A helical minibinder against FlaR

The starting design is a 68-residue minibinder that lays three helices against FlaR, a DNA topology modulation protein from Eubacteriales.

The target sequence is MKITVLGYAGSGKTYLSDYISEKKNIPVLHLDEIKWDKEWNPIDDSLVLPQVSDFMAKDRWIIDGYYKYLFYDERLEKADMIVLLLLPRLTCFYRAVKRTKSRRQDGYKNDLNRWFVKFTLFGCRNKERRQSYAEIVEKYKDKTIVLKSQRQVSEFMKSI

The starting binder is MTEKQKKRVEKQIEYAEKRFEKYKKEYGKNTSESKEIKEALKEARKLLKKESDAFNIRDLVREILEQM

Here is the predicted structure of the unmutated complex.
Amino acid sequence: MKITVLGYAGSGKTYLSDYISEKKNIPVLHLDEIKWDKEWNPIDDSLVLPQVSDFMAKDRWIIDGYYKYLFYDERLEKADMIVLLLLPRLTCFYRAVKRTKSRRQDGYKNDLNRWFVKFTLFGCRNKERRQSYAEIVEKYKDKTIVLKSQRQVSEFMKSI
Amino acid sequence: MTEKQKKRVEKQIEYAEKRFEKYKKEYGKNTSESKEIKEALKEARKLLKKESDAFNIRDLVREILEQM
């Protein structure tokens, strides 16, 4: 079983991917985790790309993250199931704010908070991003699950 | 922000800026996504100049890279 998980910023992709991994005993790769070393230095593409391709060679996998330069088209094609977390702006916004508050509450106070609000509500839903998700639904209709509400996410989690 | 954190964050922004140059060559510079990435990179630089929290800048750079 090969699963690709995508969705808007703040939609809970990581949480859902971890849930499926634990429930079904399927290895998960969070693309955010292999792009950075322990010191949060970026890792060169020449080192990251082989890690992603090696992971994709497994018989079972879950991969979460957009990162079009990390085998995006292959992740879609090779997946048995594509899960799109297309939750409403406000749901994603509240999650993003809660996550930010729980990790850092004093640092950037003014400007990053404004940018995060703008990005969560509008930026991550730009024309190209929305078109890419629409293309997935059209091209991979038979293997794509679209989750547009927390209720649908919860029902999906119960069904697996 | 410490001087060590400042240097680290600058390298993160530089990496994302280099990745964005490759992105523009592949997808064009005038798409709404390219304009969003450009604005986000400018914001990351602005926050660095203000010496905002290094973890907030790191998270912004992560989101920028994820979009590419």

The binder's first helix runs along FlaR's Trp36, Trp40 and Asp45. Its second reaches from target Glu128 to Trp115, and its third crosses both tryptophan-containing patches before ending beside target Tyr66 through Tyr69. All structures and binding effects here come from computer models, not experiments. Each mutant is compared with the working design, the best one so far.

We begin with Lys46Ile+Glu66Asn, which is predicted to leave binding about the same. Binder position 46 has no steady contact either way. Asn66 gives up the glutamate's salt bridge to target Arg129 but keeps the hydrogen bonds to the backbone of target Tyr66 and Tyr67, suggesting that the charge is dispensable. We keep the starting design.

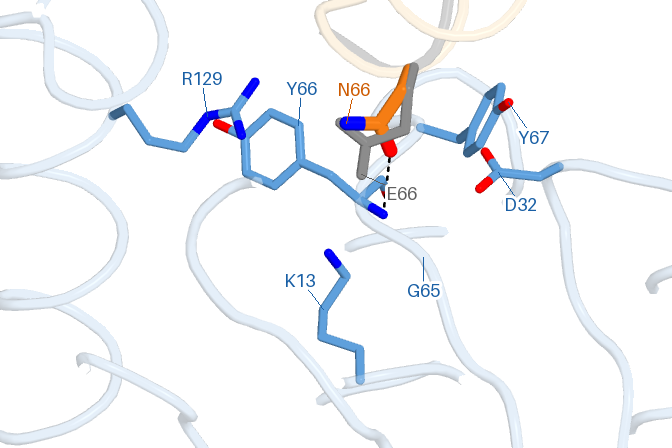
Glu66Asn near target Tyr66, Tyr67 and Arg129, with the old side chain gray, the new one orange and target residues blue. Dashes in these pictures mark polar contacts in a single prediction; the text follows the consensus of the predictions, so the two can differ.

Glu43Lys+Lys50Asp also makes little predicted difference and is set aside. Binder residue 43 rests on target Trp115 with either charge, probably through the carbon stretch that glutamate and lysine share. Asp50 loses the lysine's salt bridge to target Asp111 at no evident cost.

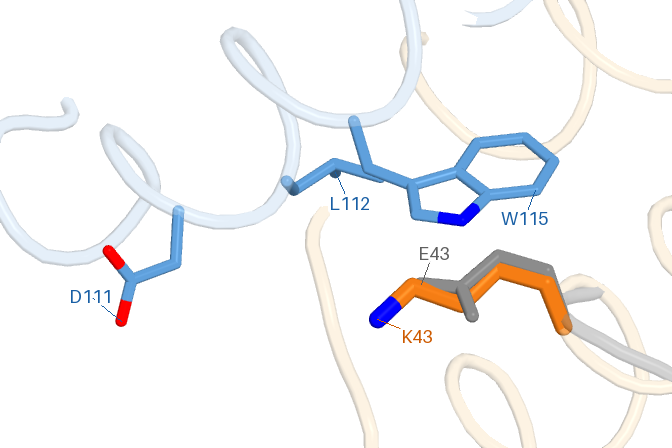
Glu43Lys beside target Asp111, Leu112 and Trp115.

Arg19Gln+Glu66Trp is predicted to destabilize the complex severely. The model cannot place this binder reliably, so we have only the old contacts to read. Arg19 pairs with target Asp45 and leans on Tyr69, while Glu66 bonds to the target backbone. Losing that salt bridge or crowding that backbone could each be responsible, and neither mutation is kept.

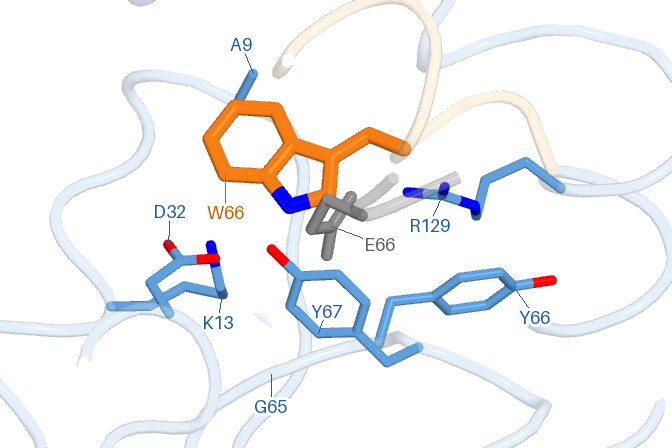
Glu66Trp among target Asp32, Tyr66, Tyr67 and Arg129.

Next, Glu36Met+Phe55Asn is predicted to strengthen binding. The binder's Glu36 packed only against target Gly123, whereas methionine also reaches Phe119, and its flexible, nonpolar chain suits an aromatic neighbor. Phe55 only grazed target Arg104, and Asn55 has no lasting contact. The methionine is a plausible explanation, though the mutations are not tested apart. Both enter the working design.

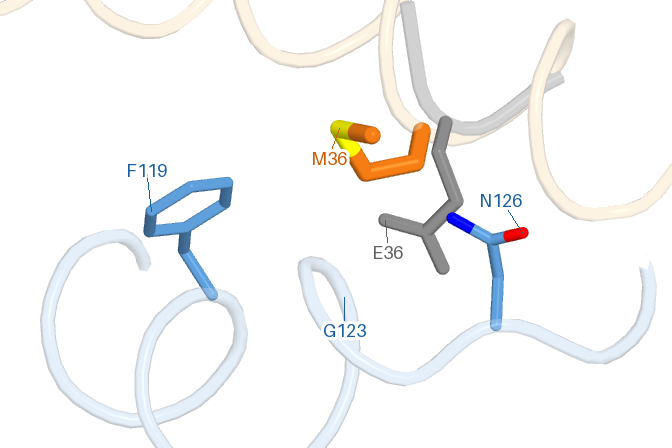
Glu36Met with target Phe119, Gly123 and Asn126.

With Glu33Asp+Met36His, predicted binding weakens. The binder's shorter Asp33 still hydrogen-bonds to target Asn126, but its backbone bond to Glu128 is gone. Its more polar His36 touches target Gly123 and no longer Phe119. Either loss could matter, and the working design stands.

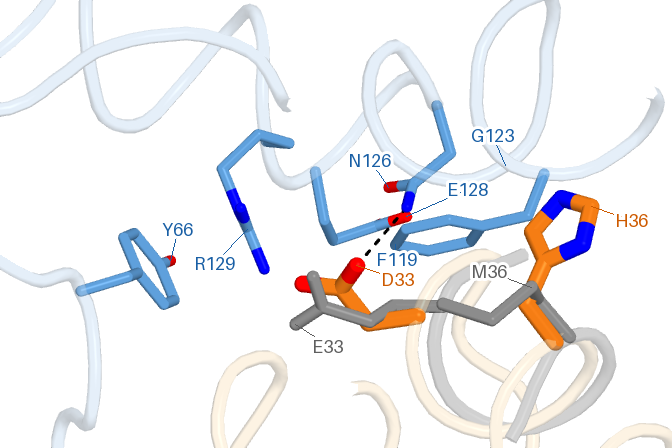
Glu33Asp and Met36His near target Phe119, Gly123, Asn126 and Glu128.

Ala40Thr+Glu43Phe leaves the predicted stability essentially unchanged. The binder's Thr40 adds a hydrogen bond to target Trp115, and Phe43 spreads across target Asp111, Leu112 and Trp115. Elsewhere, binder Ser32 loses a bond to the target backbone. The added contacts bring no net gain, and we pass over this pair.

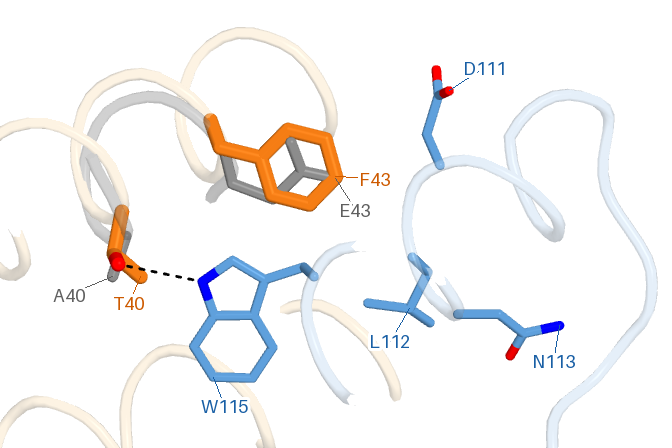
Ala40Thr and Glu43Phe around target Asp111, Leu112 and Trp115.

Arg19Phe+Glu43Asp is predicted to weaken binding and is dropped. Phe19 still lies against target Asp45 and Tyr69, but it cannot form a salt bridge. Asp43 trades packing on target Trp115 for a salt bridge with Lys118. Binder Lys22 now pairs with target Asp45, apparently without making up for what is lost.

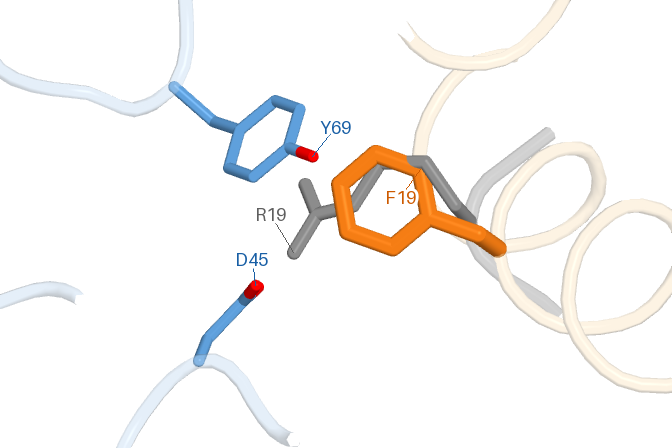
Arg19Phe against target Asp45 and Tyr69.

For Arg62Gly+Glu66Leu, the prediction is a much less stable complex, with no trustworthy bound arrangement. Glycine removes a side chain that packed on target Asp32 and Trp40, and it may loosen the third helix. Leucine has no polar tip to offer the backbone of target Tyr66. We cannot separate these possibilities, and we keep neither mutation.

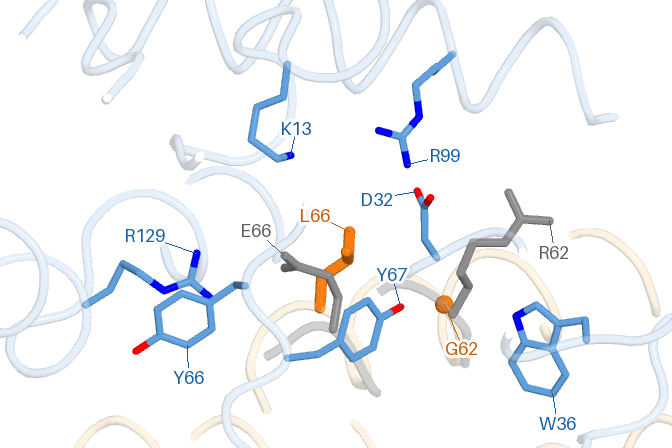
Arg62Gly and Glu66Leu near target Asp32, Trp36, Tyr66 and Tyr67.

Arg19Asn+Asp53Glu is predicted to destabilize the complex. The short, neutral Asn19 hardly reaches target Asp45 or Tyr69. Glu53 packs on target Tyr108, where the aspartate sat near the like-charged Asp106, which seems harmless. Suspicion therefore falls on losing the arginine, although hydrogen bonds from the binder's second helix also disappear. The working design stays.

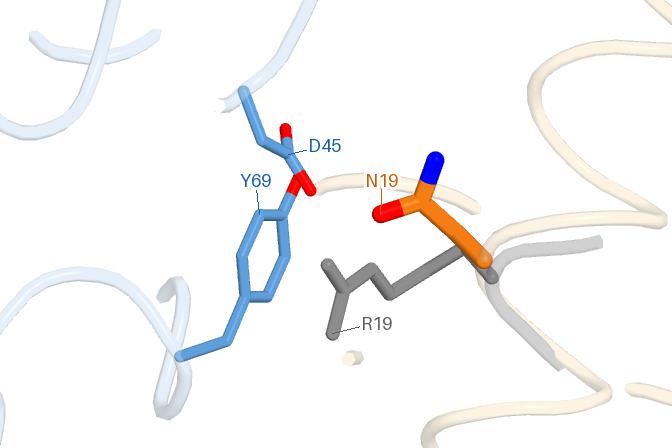
Arg19Asn beside target Asp45 and Tyr69.

Gln12Leu+Arg62Tyr likewise weakens predicted binding. Leu12 preserves packing on target Trp36 but cannot make the glutamine's hydrogen bond to the Trp40 backbone. Tyr62 also packs on target Trp36, abandoning the arginine's contacts with Asp32 and Trp40. Nonpolar contact alone may not satisfy this patch, and the pair is discarded.

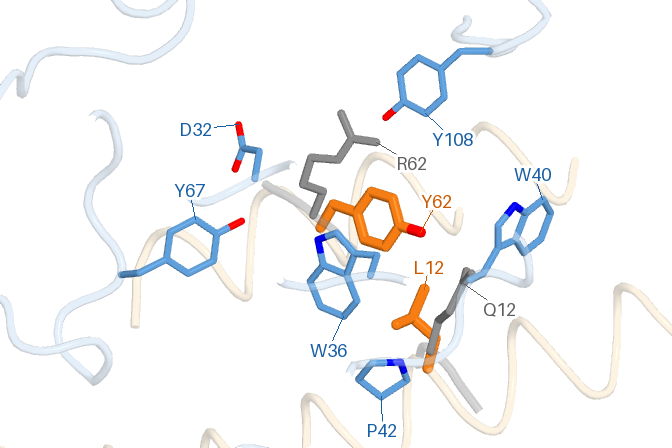
Gln12Leu and Arg62Tyr around target Asp32, Trp36 and Trp40.

Now take Arg8Lys+Glu43Lys, where predicted binding hardly moves. Lys8 keeps the hydrogen bond to the backbone of target Glu39 and exchanges packing on Glu39 and Trp40 for a salt bridge with Glu39. Lys43 stays on target Trp115 and pairs with Asp111. These look like roughly even trades, so nothing is carried forward.

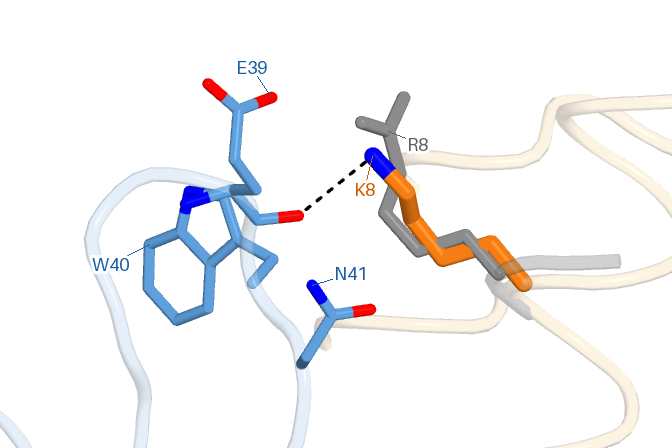
Arg8Lys with target Glu39, Trp40 and Asn41.

Leu60Phe+Glu66Thr is predicted to weaken binding drastically, leaving the binder's position uncertain. Leu60 sat against target Trp115, where a rigid ring might not fit. Threonine is polar, but it is short and branches close to the backbone, so it may miss the bond to target Tyr66 that glutamate and asparagine both make. The working design is unchanged.

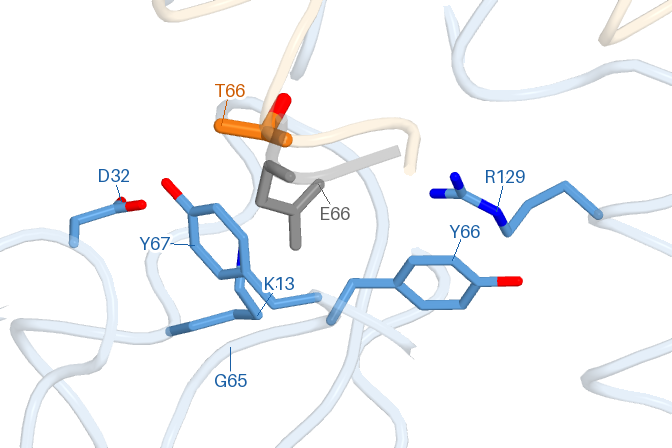
Glu66Thr near target Gly65, Tyr66, Tyr67 and Arg129.

Glu33Thr+Arg62Gln is predicted to stabilize the complex. Thr33 hydrogen-bonds to both target Asn126 and Glu128, keeps the backbone bond to Glu128, and removes a negative charge from beside that acid. Gln62 leaves target Trp40 but still packs on Asp32 and gains a hydrogen bond to Trp36. Neutral polar groups seem to suit both sites, though we cannot divide the credit. This becomes the working design.

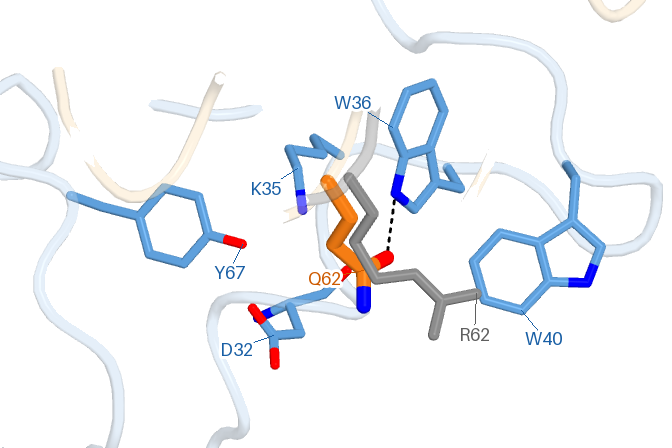
Arg62Gln among target Asp32, Trp36 and Trp40.

Tyr15His+Ala40Gly strengthens predicted binding. His15 keeps the tyrosine's packing on target Pro42 but loses its contact with Asp45, hydrogen bond included. The binder's Gly40 only brushes target Trp115, where alanine packed on Trp115 and Phe119. These losses do not explain the gain. Smaller side chains may let the helices settle differently, since binder Arg8 now meets target Asn41 and binder Ser32 gains contacts with Asn126 and Glu128. We carry both mutations forward.

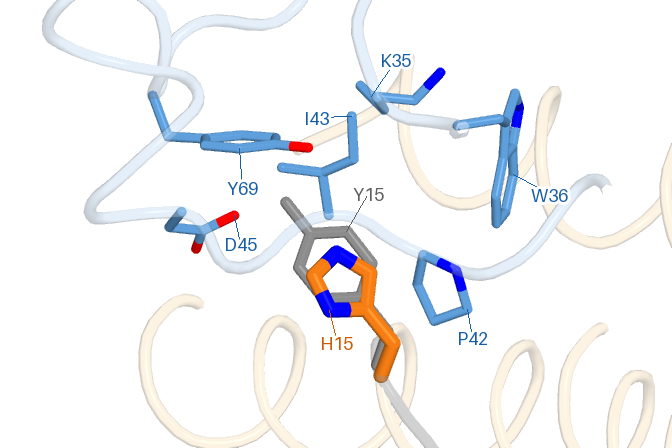
Tyr15His beside target Pro42 and Asp45.

Arg19Met+Thr33Arg lowers the predicted stability of the complex. Met19 packs on target Asp45 and Tyr69 without the salt bridge. Arg33 makes hydrogen bonds to target Tyr66, Asn126 and Glu128, but brings its charge close to Lys68. Meanwhile binder Met36 loses its hold on target Trp115. Despite the arginine's new contacts, the working design stays ahead.

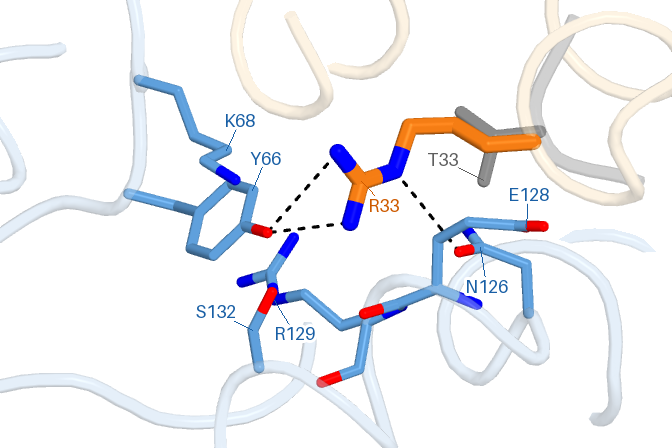
Thr33Arg near target Tyr66, Lys68, Asn126 and Glu128.

Glu39Phe+Leu65Tyr is predicted to weaken binding and is not kept. Replacing the binder's Glu39 sacrifices a salt bridge to target Lys118 for packing on Trp115. Tyr65 touches target Lys35 and Trp36, just as leucine did. The lost charge pair is the visible difference, but the larger ring may also fit poorly.

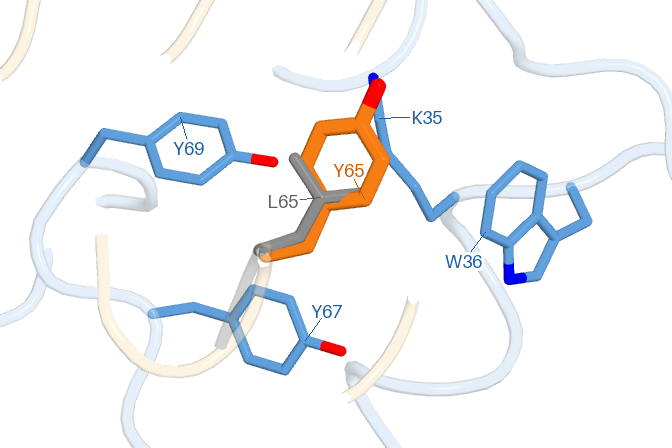
Leu65Tyr against target Lys35 and Trp36.

Arg19Met+Glu66Lys is predicted to destabilize the complex sharply, and it too is dropped. Met19 again packs without a salt bridge. Lys66 pairs with target Asp32, replacing a repulsion with an attraction, yet it loses the hydrogen bonds to the backbone of target Tyr66 and Tyr67. The other Met19 mutant suffered less, which suggests that these backbone bonds are worth more than the new charge pair.

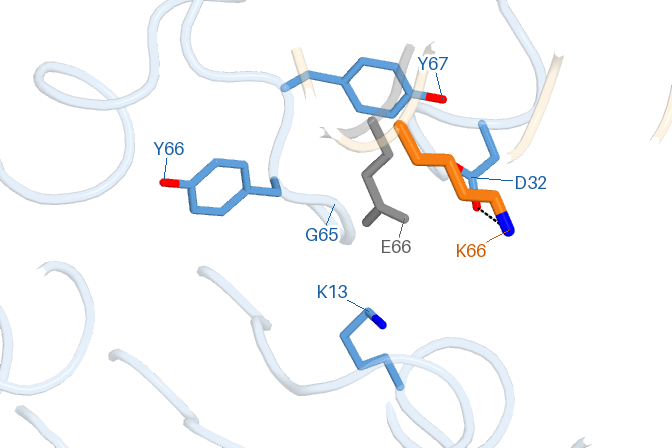
Glu66Lys with target Asp32, Tyr66 and Tyr67.

The best design overall thus carries Tyr15His+Glu33Thr+Glu36Met+Ala40Gly+Phe55Asn+Arg62Gln. It has a confidently modelled interface and is predicted to bind far more strongly than the starting design.

Its sequence is MTEKQKKRVEKQIEHAEKRFEKYKKEYGKNTSTSKMIKEGLKEARKLLKKESDANNIRDLVQEILEQM

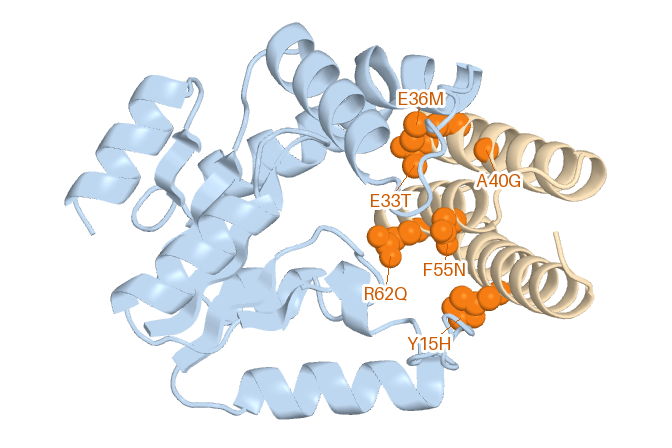
The whole final complex, with the target pale blue, the binder pale orange and side chains that differ from the start as orange spheres.

So what does FlaR want? Remembering that every mutation came with a partner, the predictions favor two polar anchors. One is arginine at binder position 19, reaching target Asp45 and Tyr69, since every mutant that replaces it fares worse. The other is a side chain at binder position 66 that can bond to the target's Tyr66 backbone. Glutamate or asparagine serves, while mutants with tryptophan, leucine, threonine or lysine there fare far worse.

Around these anchors, the predictions favor flexible, nonpolar methionine at binder position 36 against target Phe119, and neutral hydrogen-bonding residues at 33 and 62, facing target Glu128 and Trp36 respectively. They favor the smaller histidine and glycine together at binder positions 15 and 40. They also lean toward keeping binder Gln12 for its bond to the target backbone, binder Glu39 for target Lys118, and the leucines at 60 and 65 against target Trp115 and Trp36. Binder position 43 tolerates several side chains long enough to reach target Trp115. What the predictions discourage is giving up a well-placed polar bond for aromatic bulk, or for a new salt bridge that costs the hold on the target's backbone.